How does a binder grip a patch where greasy side chains lie among charged ones and open backbone? This site on the Arabidopsis thaliana yippee-like protein At3g55890 offers methionines and an isoleucine to bury, but its polar groups need new partners if they give up water. The binder here is a nanobody. All structures and binding outcomes below are computed from models, not measured.

Target sequence: MGRVFMVDLEGNIYICKLCKTHLSTDQDIMSKSFQCKNGRAYLFNNVVNVSVGEKEDRMMITGLHNVVDIFCVGCGSNVGWKYEFAHEKSQKYKEGKSVLELYKISGPHDSNDLVSDGDDA

Starting nanobody: EVQLVESGGGLVQPGGSLTLSCAASGFTFSDYFIAWYRQAPGKKRELVAGVSTSGGTNYMDSVKGRFTISRDNAKNSVYLQMNSLRAEDTAVYYCAATDMYTDEAQYWGQGTLVTVSS

Predicted complex (target, then binder):
Amino acid sequence: MGRVFMVDLEGNIYICKLCKTHLSTDQDIMSKSFQCKNGRAYLFNNVVNVSVGEKEDRMMITGLHNVVDIFCVGCGSNVGWKYEFAHEKSQKYKEGKSVLELYKISGPHDSNDLVSDGDDA
Amino acid sequence: EVQLVESGGGLVQPGGSLTLSCAASGFTFSDYFIAWYRQAPGKKRELVAGVSTSGGTNYMDSVKGRFTISRDNAKNSVYLQMNSLRAEDTAVYYCAATDMYTDEAQYWGQGTLVTVSS
């Protein structure tokens, strides 16, 4: 029996690329400057409709962090991670925030072919 | 233009020592985290050692006690002192940098080859 209900977001929404589950919004973007091994990522203030993995320590170029991977509840795909603790004082702003990897998600103006007004037949 | 230039690589015998240097330009050095990564043939690139903006250091387990990272903000430079070298330390070593707003390197050097001959 599912005890988790999906949250529907409004406005400029970021969704899971595989199953379209709502994950976050433009208003929740804290930084667009993140990079991961597979490309660009955004730091979000709040992410919904995810489950968390086990806590783990991860050595990053910015120091030791305790993180959990986060998974879309709609399809189980790993979409990023959440910072539980940051050892470096300058990195404390990340605590409680989540990274979503852009190649895993679709934004409000995603990579659909943009077409002119004359494409309706 | 951002540049990271590594030097100090070469051929060394097992048990020997080598000092790598990384000279940086084109950004406010003291605001950046600096690290050494390495990549052996056929292996994934791995984080070897890092130094924070406040001078805190971290090391991968296999190099703890043998390698020491340090930074000199006045010279815009980072050093990796490598002692008790082993054949498994053979790799191309890269200097990398990022600001405090990301967890992956934004800038990379060209690399310097370290070969530990057995």
């Amino acid at each position: 029996m599912g005890r988790v209900f999906m949250v529907d977001l409004e406005g400029n929404i970021y969704i899971c690329k595989l199953c379209k589950t709502h994950l976050s919004t433009d208003q929740d973007i804290m930084s667009k400057s993140f990079q991961c091994k597979n490309g660009r990522a955004y730091l979000f203030n709040n992410v919904v409709n995810v489950s968390v993995g086990e806590k783990e320590d991860r050595m990053m170029i910015t120091g030791l962090h305790n993180v959990v991977d986060i998974f879309c509840v709609g399809c189980g795909s790993n979409v990023g991670w959440k910072y539980e603790f940051a050892h470096e004082k300058s990195q404390k702003y990340k605590e409680g925030k989540s990274v979503l990897e852009l190649y895993k998600i679709s934004g409000p103006h995603d990579s659909n072919d943009l077409v002119s007004d004359g494409d309706d037949a | 233009e951002v540049q990271l230039v590594e030097s100090g690589g070469g051929l060394v015998q097992p048990g020997g020592s080598l000092t790598l240097s990384c000279a940086a330009s084109g950004f406010t050095f003291s605001d950046y985290f600096i690290a050494w990564y390495r990549q052996a043939p056929g292996k994934k690139r791995e984080l070897v050692a890092g130094v924070s903006t406040s001078g805190g250091t971290n090391y991968m387990d296999s190099v703890k006690g043998r390698f020491t990272i340090s930074r000199d903000n006045a010279k815009n430079s980072v050093y990796l002192q490598m002692n008790s070298l082993r054949a498994e330390d053979t790799a191309v070593y890269y200097c990398a940098a990022t600001d405090m707003y990301t967890d992956e390197a934004q800038y990379w050097g060209q690399g310097t080859l370290v070969t530990v001959s057995s």

Numbering runs sequentially along each chain, without an antibody scheme, and residues are the binder's unless marked as the target's. Each variant is built on and compared with the reference, the best design so far, initially the starting nanobody.

## Positions 33, 56 and 58

Gain, loss or no change from F33Y, G56R and N58M?

Prediction: A large loss. In the reference, F33 rests against target I61, T62, E88 and Q91, N58 meets target M59, and G56 has no steady partner. The variant cannot be placed reliably, so contacts cannot identify a culprit.

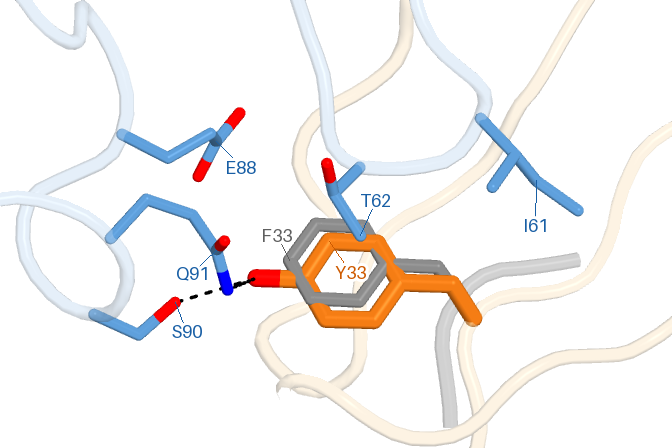
F33Y beside target I61, T62, E88 and Q91, with the old side chain gray, the new orange and target residues blue. Dashes in these pictures mark polar contacts in a single prediction; a bond that most other predictions lack is treated as absent in the text.

## Positions 100 and 103

With M100L and D103F, is binding tightened or loosened?

Prediction: Greatly loosened, by the look of it. M100 touches target S90, while D103 hydrogen-bonds to target T62 and Y83 and forms a salt bridge with target K94. Phenylalanine cannot supply those polar bonds, a plausible cause, but the new arrangement is uncertain and M100L may contribute.

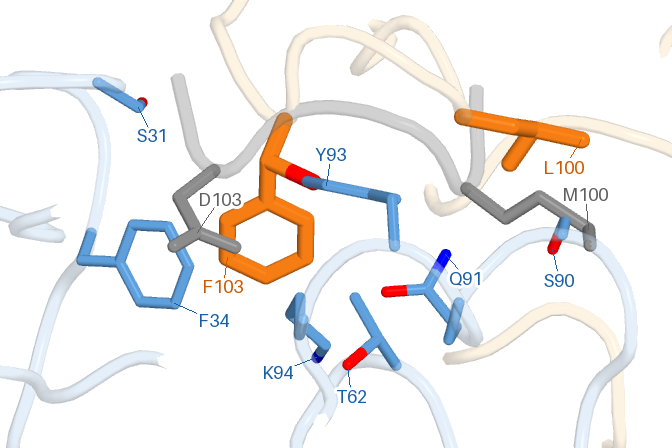
D103F and M100L near target T62, S90 and K94, with the old binder overlaid on the new pose.

## Positions 100 and 102

Does binding get worse or better with M100V and T102S?

Prediction: Most likely neither. Valine gives up methionine's contact with target S90 but keeps the backbone hydrogen bonds to target Q91 and Y93. Serine, like threonine, bonds to the backbone of target Q35. These preserved bonds may explain the tie, which leaves the reference unchanged.

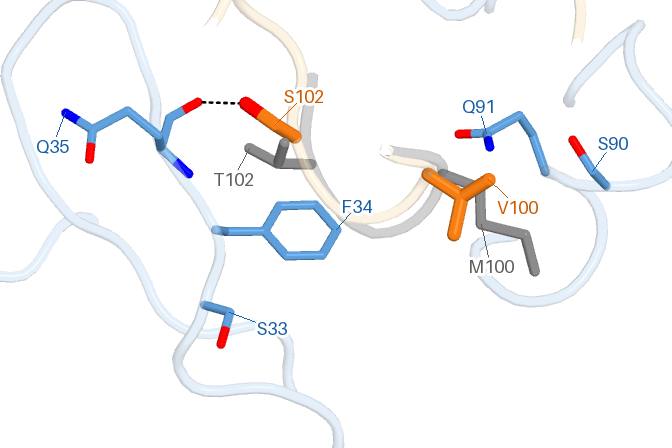
M100V and T102S with target Q35, S90 and Q91.

## Positions 104 and 105

Does the nanobody bind better with E104Y and A105W?

Prediction: No, far worse. E104 lies against target Q35 and C36, and A105 grazes target I61. Tryptophan may be too bulky here, though the paired mutations and the lack of a dependable structure leave that unproven.

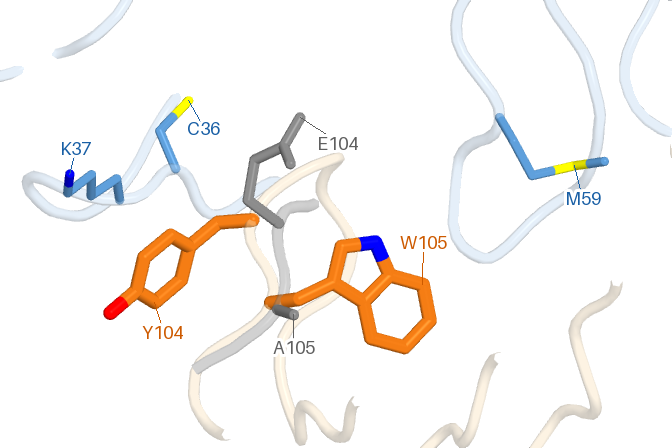
E104Y and A105W near target C36, K37 and M59, with the old binder overlaid on the new pose.

## Positions 33 and 97

Does the variant with F33I and A97F retain less affinity than the reference?

Prediction: Yes, much less. F33I removes a flat ring from target I61 and T62, while A97F adds bulk where alanine only brushes target I61. Either could spoil the fit, and the model settles on no clear arrangement.

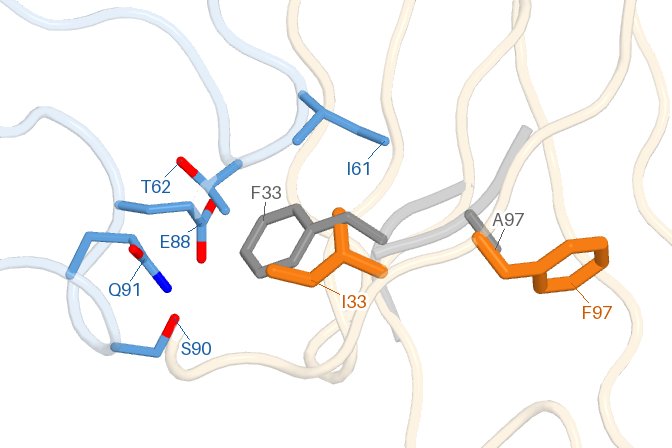
F33I and A97F with target I61, T62, E88 and Q91.

## Positions 33 and 58

Is the variant with F33Y and N58Y worse at binding than the reference?

Prediction: Yes, far worse. Both side chains grow, one beside target I61 and T62, the other beside target M59. Their new contacts are unresolved, leaving the loss unexplained.

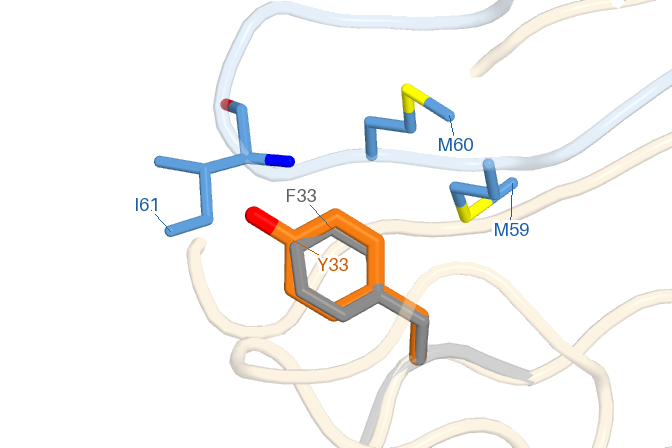
F33Y near target M59, M60 and I61, with the old binder overlaid on the new pose.

## Positions 101, 102, 104 and 106

Gain, loss or no change from Y101D, T102S, E104Y and Q106N?

Prediction: Gain. Where Y101 only skims the surface, D101 meets target F34 and hydrogen-bonds to target Y93. S102 adds a backbone bond to target T62. Y104 keeps glutamate's contacts with target Q35 and C36 and reaches target K37, while N106 contributes little contact.

The backbones of D103 and Y104 now both pair with that of target Q35, suggesting a better-seated CDR3 loop. No single mutation can claim the credit, and all four enter the reference.

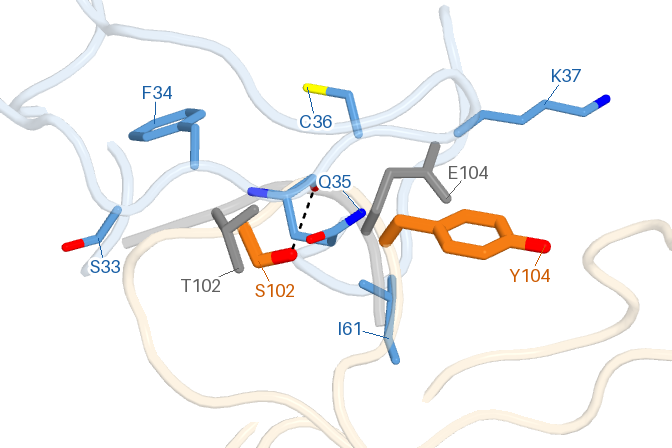
E104Y and T102S with target F34, Q35, C36 and K37.

## Positions 58, 100 and 105

With N58Y, M100V and A105P, is binding tightened or loosened?

Prediction: Sharply loosened, it seems. In the reference, N58 touches target M59, the M100 backbone bonds to target Q91, and A105 grazes target Q35 and I61. No trustworthy structure emerges to explain the loss.

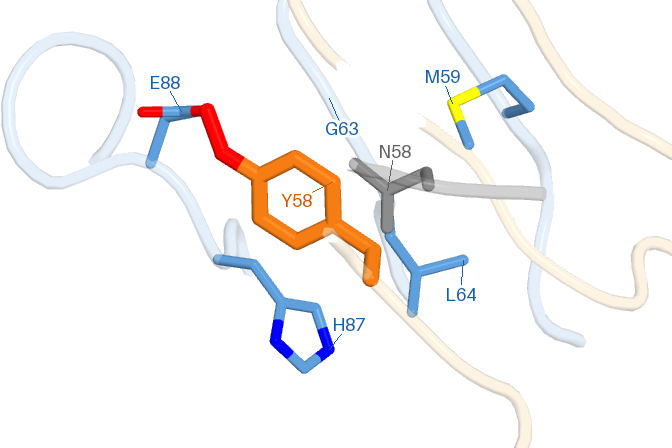
N58Y with target M59, G63 and E88.

## Positions 33, 58 and 101

Does binding get worse or better with F33N, N58R and D101L?

Prediction: Much worse, most likely. The variant removes the ring over target I61, puts a charge at the position facing target M59, and loses the carboxylate that bonds to target Y93. Reduced nonpolar packing may matter, but the new contacts are uncertain.

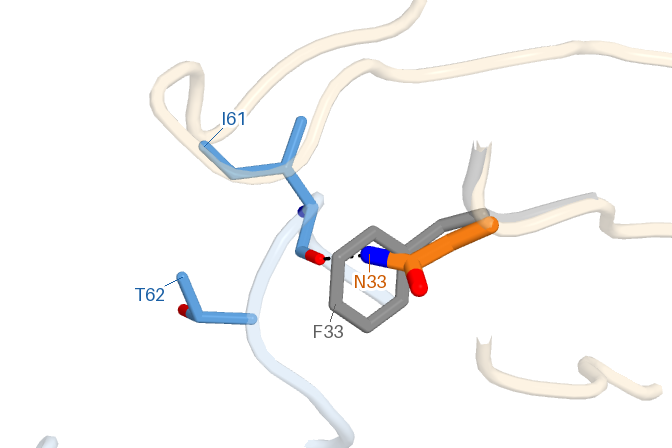
F33N near target I61 and T62, with the old binder overlaid on the new pose.

## Positions 33, 34, 58 and 105

Does the nanobody bind better with F33Y, I34M, N58M and A105P?

Prediction: No, far worse. F33, N58 and, marginally, A105 meet the target stretch from M59 to T62, while I34 has no stable contact. The variant has no reliable placement, so the cause stays open.

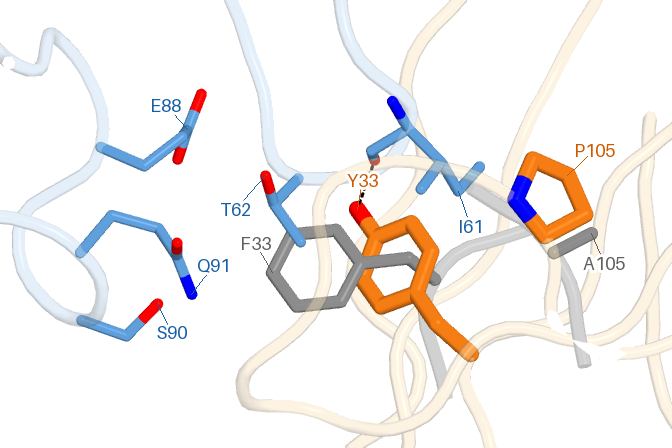
F33Y and A105P with target I61, T62 and E88.

## Positions 54 and 99

Does the variant with S54D and D99T retain less affinity than the reference?

Prediction: No, about the same. D54 loses serine's hydrogen bond to target E88, and T99 loses aspartate's faint contact with target T62. New contacts from M100 and D101 may compensate. Neither mutation is kept.

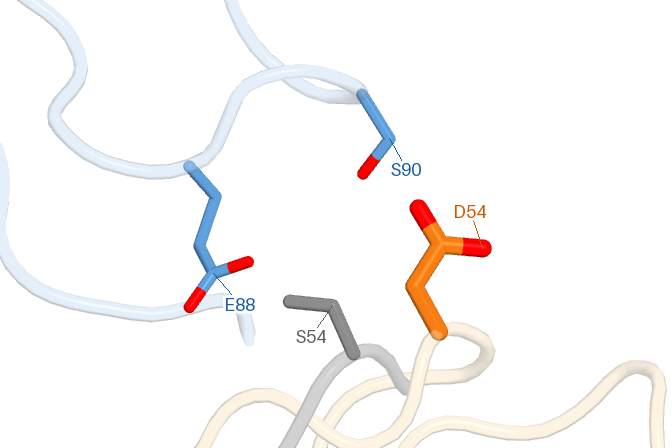
S54D with target E88 and S90.

## Positions 33, 98 and 101

Is the variant with F33Y, T98S and D101F worse at binding than the reference?

Prediction: No, roughly equivalent. Y33 still covers target I61 and T62 and adds a hydrogen bond to target S90, while S98 stays against target I61. F101 replaces a hydrogen bond to target Y93 with packing. The trades appear to cancel, and the reference stands.

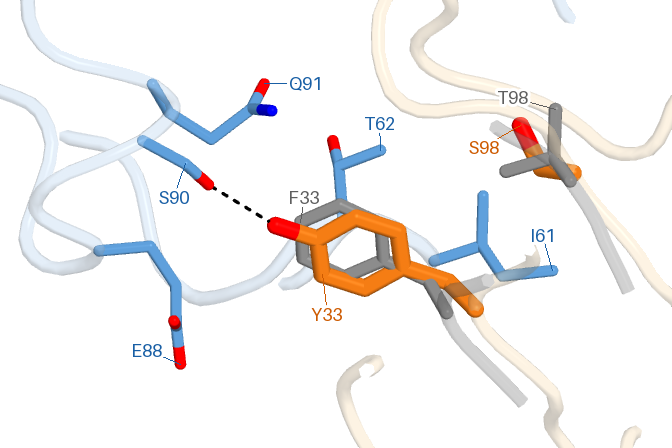
F33Y and T98S with target I61, T62 and S90.

## Positions 34 and 58

Gain, loss or no change from I34M and N58Y?

Prediction: Gain. N58 meets only target M59, whereas Y58 spreads across target M59, I61, G63 and E88 and hydrogen-bonds to the backbone of target I61. A ring tipped with a hydroxyl seems suited to this mixed surface.

Yet N58Y also appears in two large losses, so context evidently matters. Position 34 has no steady target contact before or after, but may help indirectly. Both mutations join the reference.

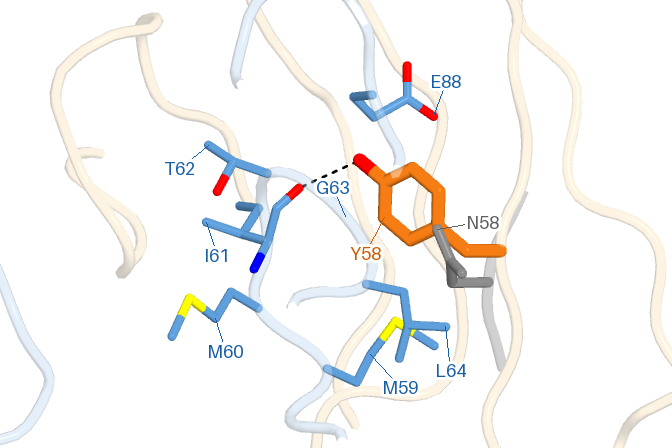
N58Y with target M59, I61, G63 and E88.

## Positions 56 and 100

With G56R and M100V, is binding tightened or loosened?

Prediction: Loosened, by the look of it. Where glycine hardly reaches the target, R56 forms a salt bridge with target E88 and bonds to the backbone of target H87. However, S52 loses its hold on target E88, and V100 lacks methionine's contact with target S90. The salt bridge may not repay these losses.

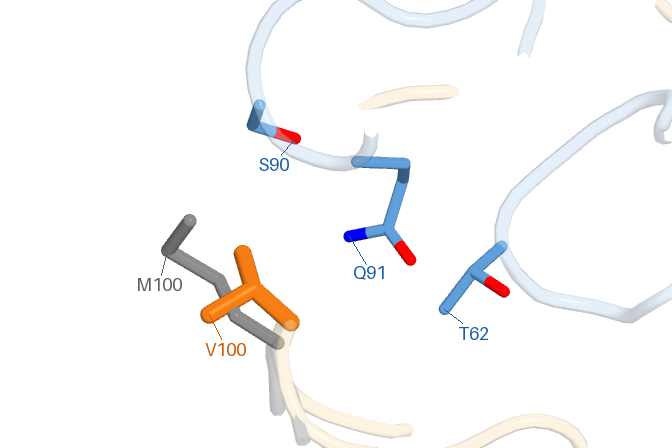
M100V with target T62, S90 and Q91.

## Positions 98 and 100

Does binding get worse or better with T98S and M100V?

Prediction: Most likely neither. S98 still touches target I61, and V100 keeps the backbone bonds while releasing target S90. This tolerance points toward G56R as the likelier problem in the previous variant. The reference is unchanged.

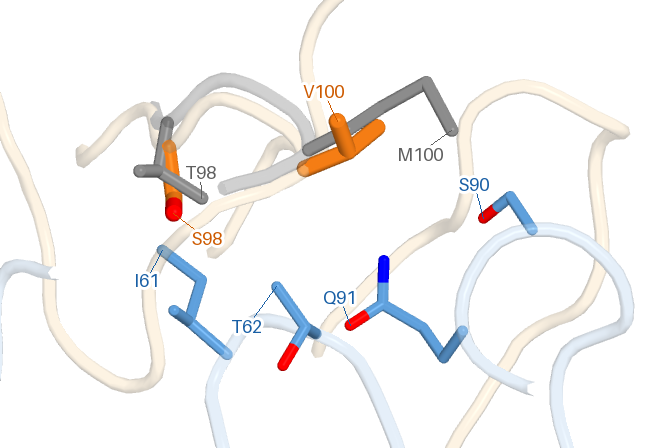
M100V and T98S with target I61, S90 and Q91.

## Positions 54, 98 and 105

Does the nanobody bind better with S54D, T98S and A105P?

Prediction: Yes, slightly better. P105 sits against target I61, which alanine only grazes. S98 keeps its contact there, and L47 gains one. Fuller burial of that isoleucine may just outweigh placing negative D54 near target E88. All three mutations are carried forward.

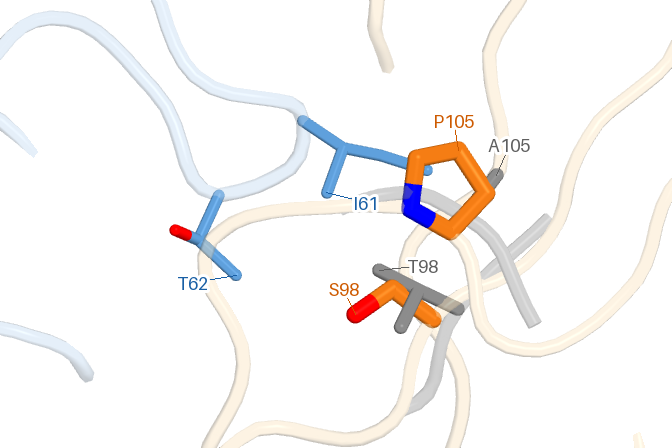
T98S and A105P with target I61 and T62.

## Positions 33, 100 and 101

Does the variant with F33Y, M100I and D101Y retain less affinity than the reference?

Prediction: No, about the same. Y33 gains a hydrogen bond to target S90 as I100 loses packing there. Y101 lies against target F34 and Y93 but forfeits aspartate's hydrogen bond. The exchange looks even, and the reference stays.

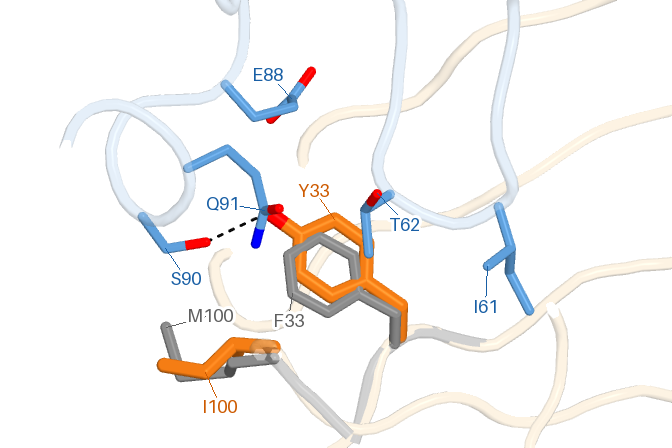
F33Y and M100I with target I61, E88, S90 and Q91.

## What the target wants

The best design carries I34M, S54D, N58Y, T98S, Y101D, T102S, E104Y, A105P and Q106N. It is predicted to bind far better than the start, with moderate confidence in its interface.

Final sequence: EVQLVESGGGLVQPGGSLTLSCAASGFTFSDYFMAWYRQAPGKKRELVAGVSTDGGTYYMDSVKGRFTISRDNAKNSVYLQMNSLRAEDTAVYYCAASDMDSDYPNYWGQGTLVTVSS

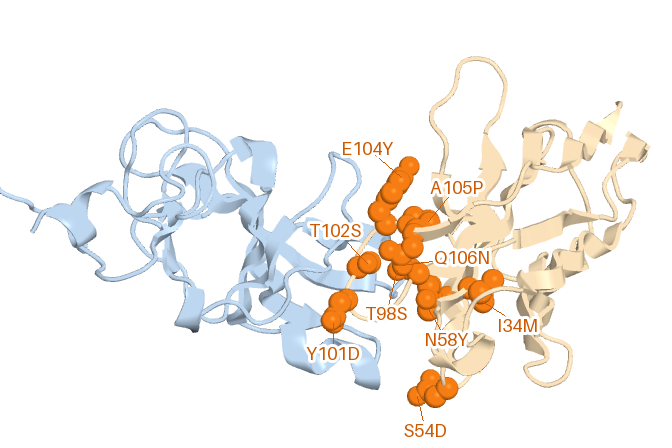
The final complex, with the target pale blue, the binder pale orange and mutated side chains as orange spheres.

The predictions favor surrounding target I61 with an aromatic ring at 33, leucine at 47, compact residues at 35, 98 and 105, and tyrosine at 58, which succeeds here only alongside M34 and the revised CDR3.

In CDR3, they favor backbone pairing with target Q35, a small hydroxyl residue at 102, tyrosine at 104, and aspartate at 103 facing target Y83 and K94. Position 100 bonds through its backbone and can accept methionine, valine or isoleucine, while 101 can take aspartate or an aromatic ring.

They disfavor combinations that remove the ring at 33 or the charge at 103, put large aromatics at 97 or 105, or introduce arginine at 56 or methionine or arginine at 58. Every variant changes several residues, so each preference remains an inference.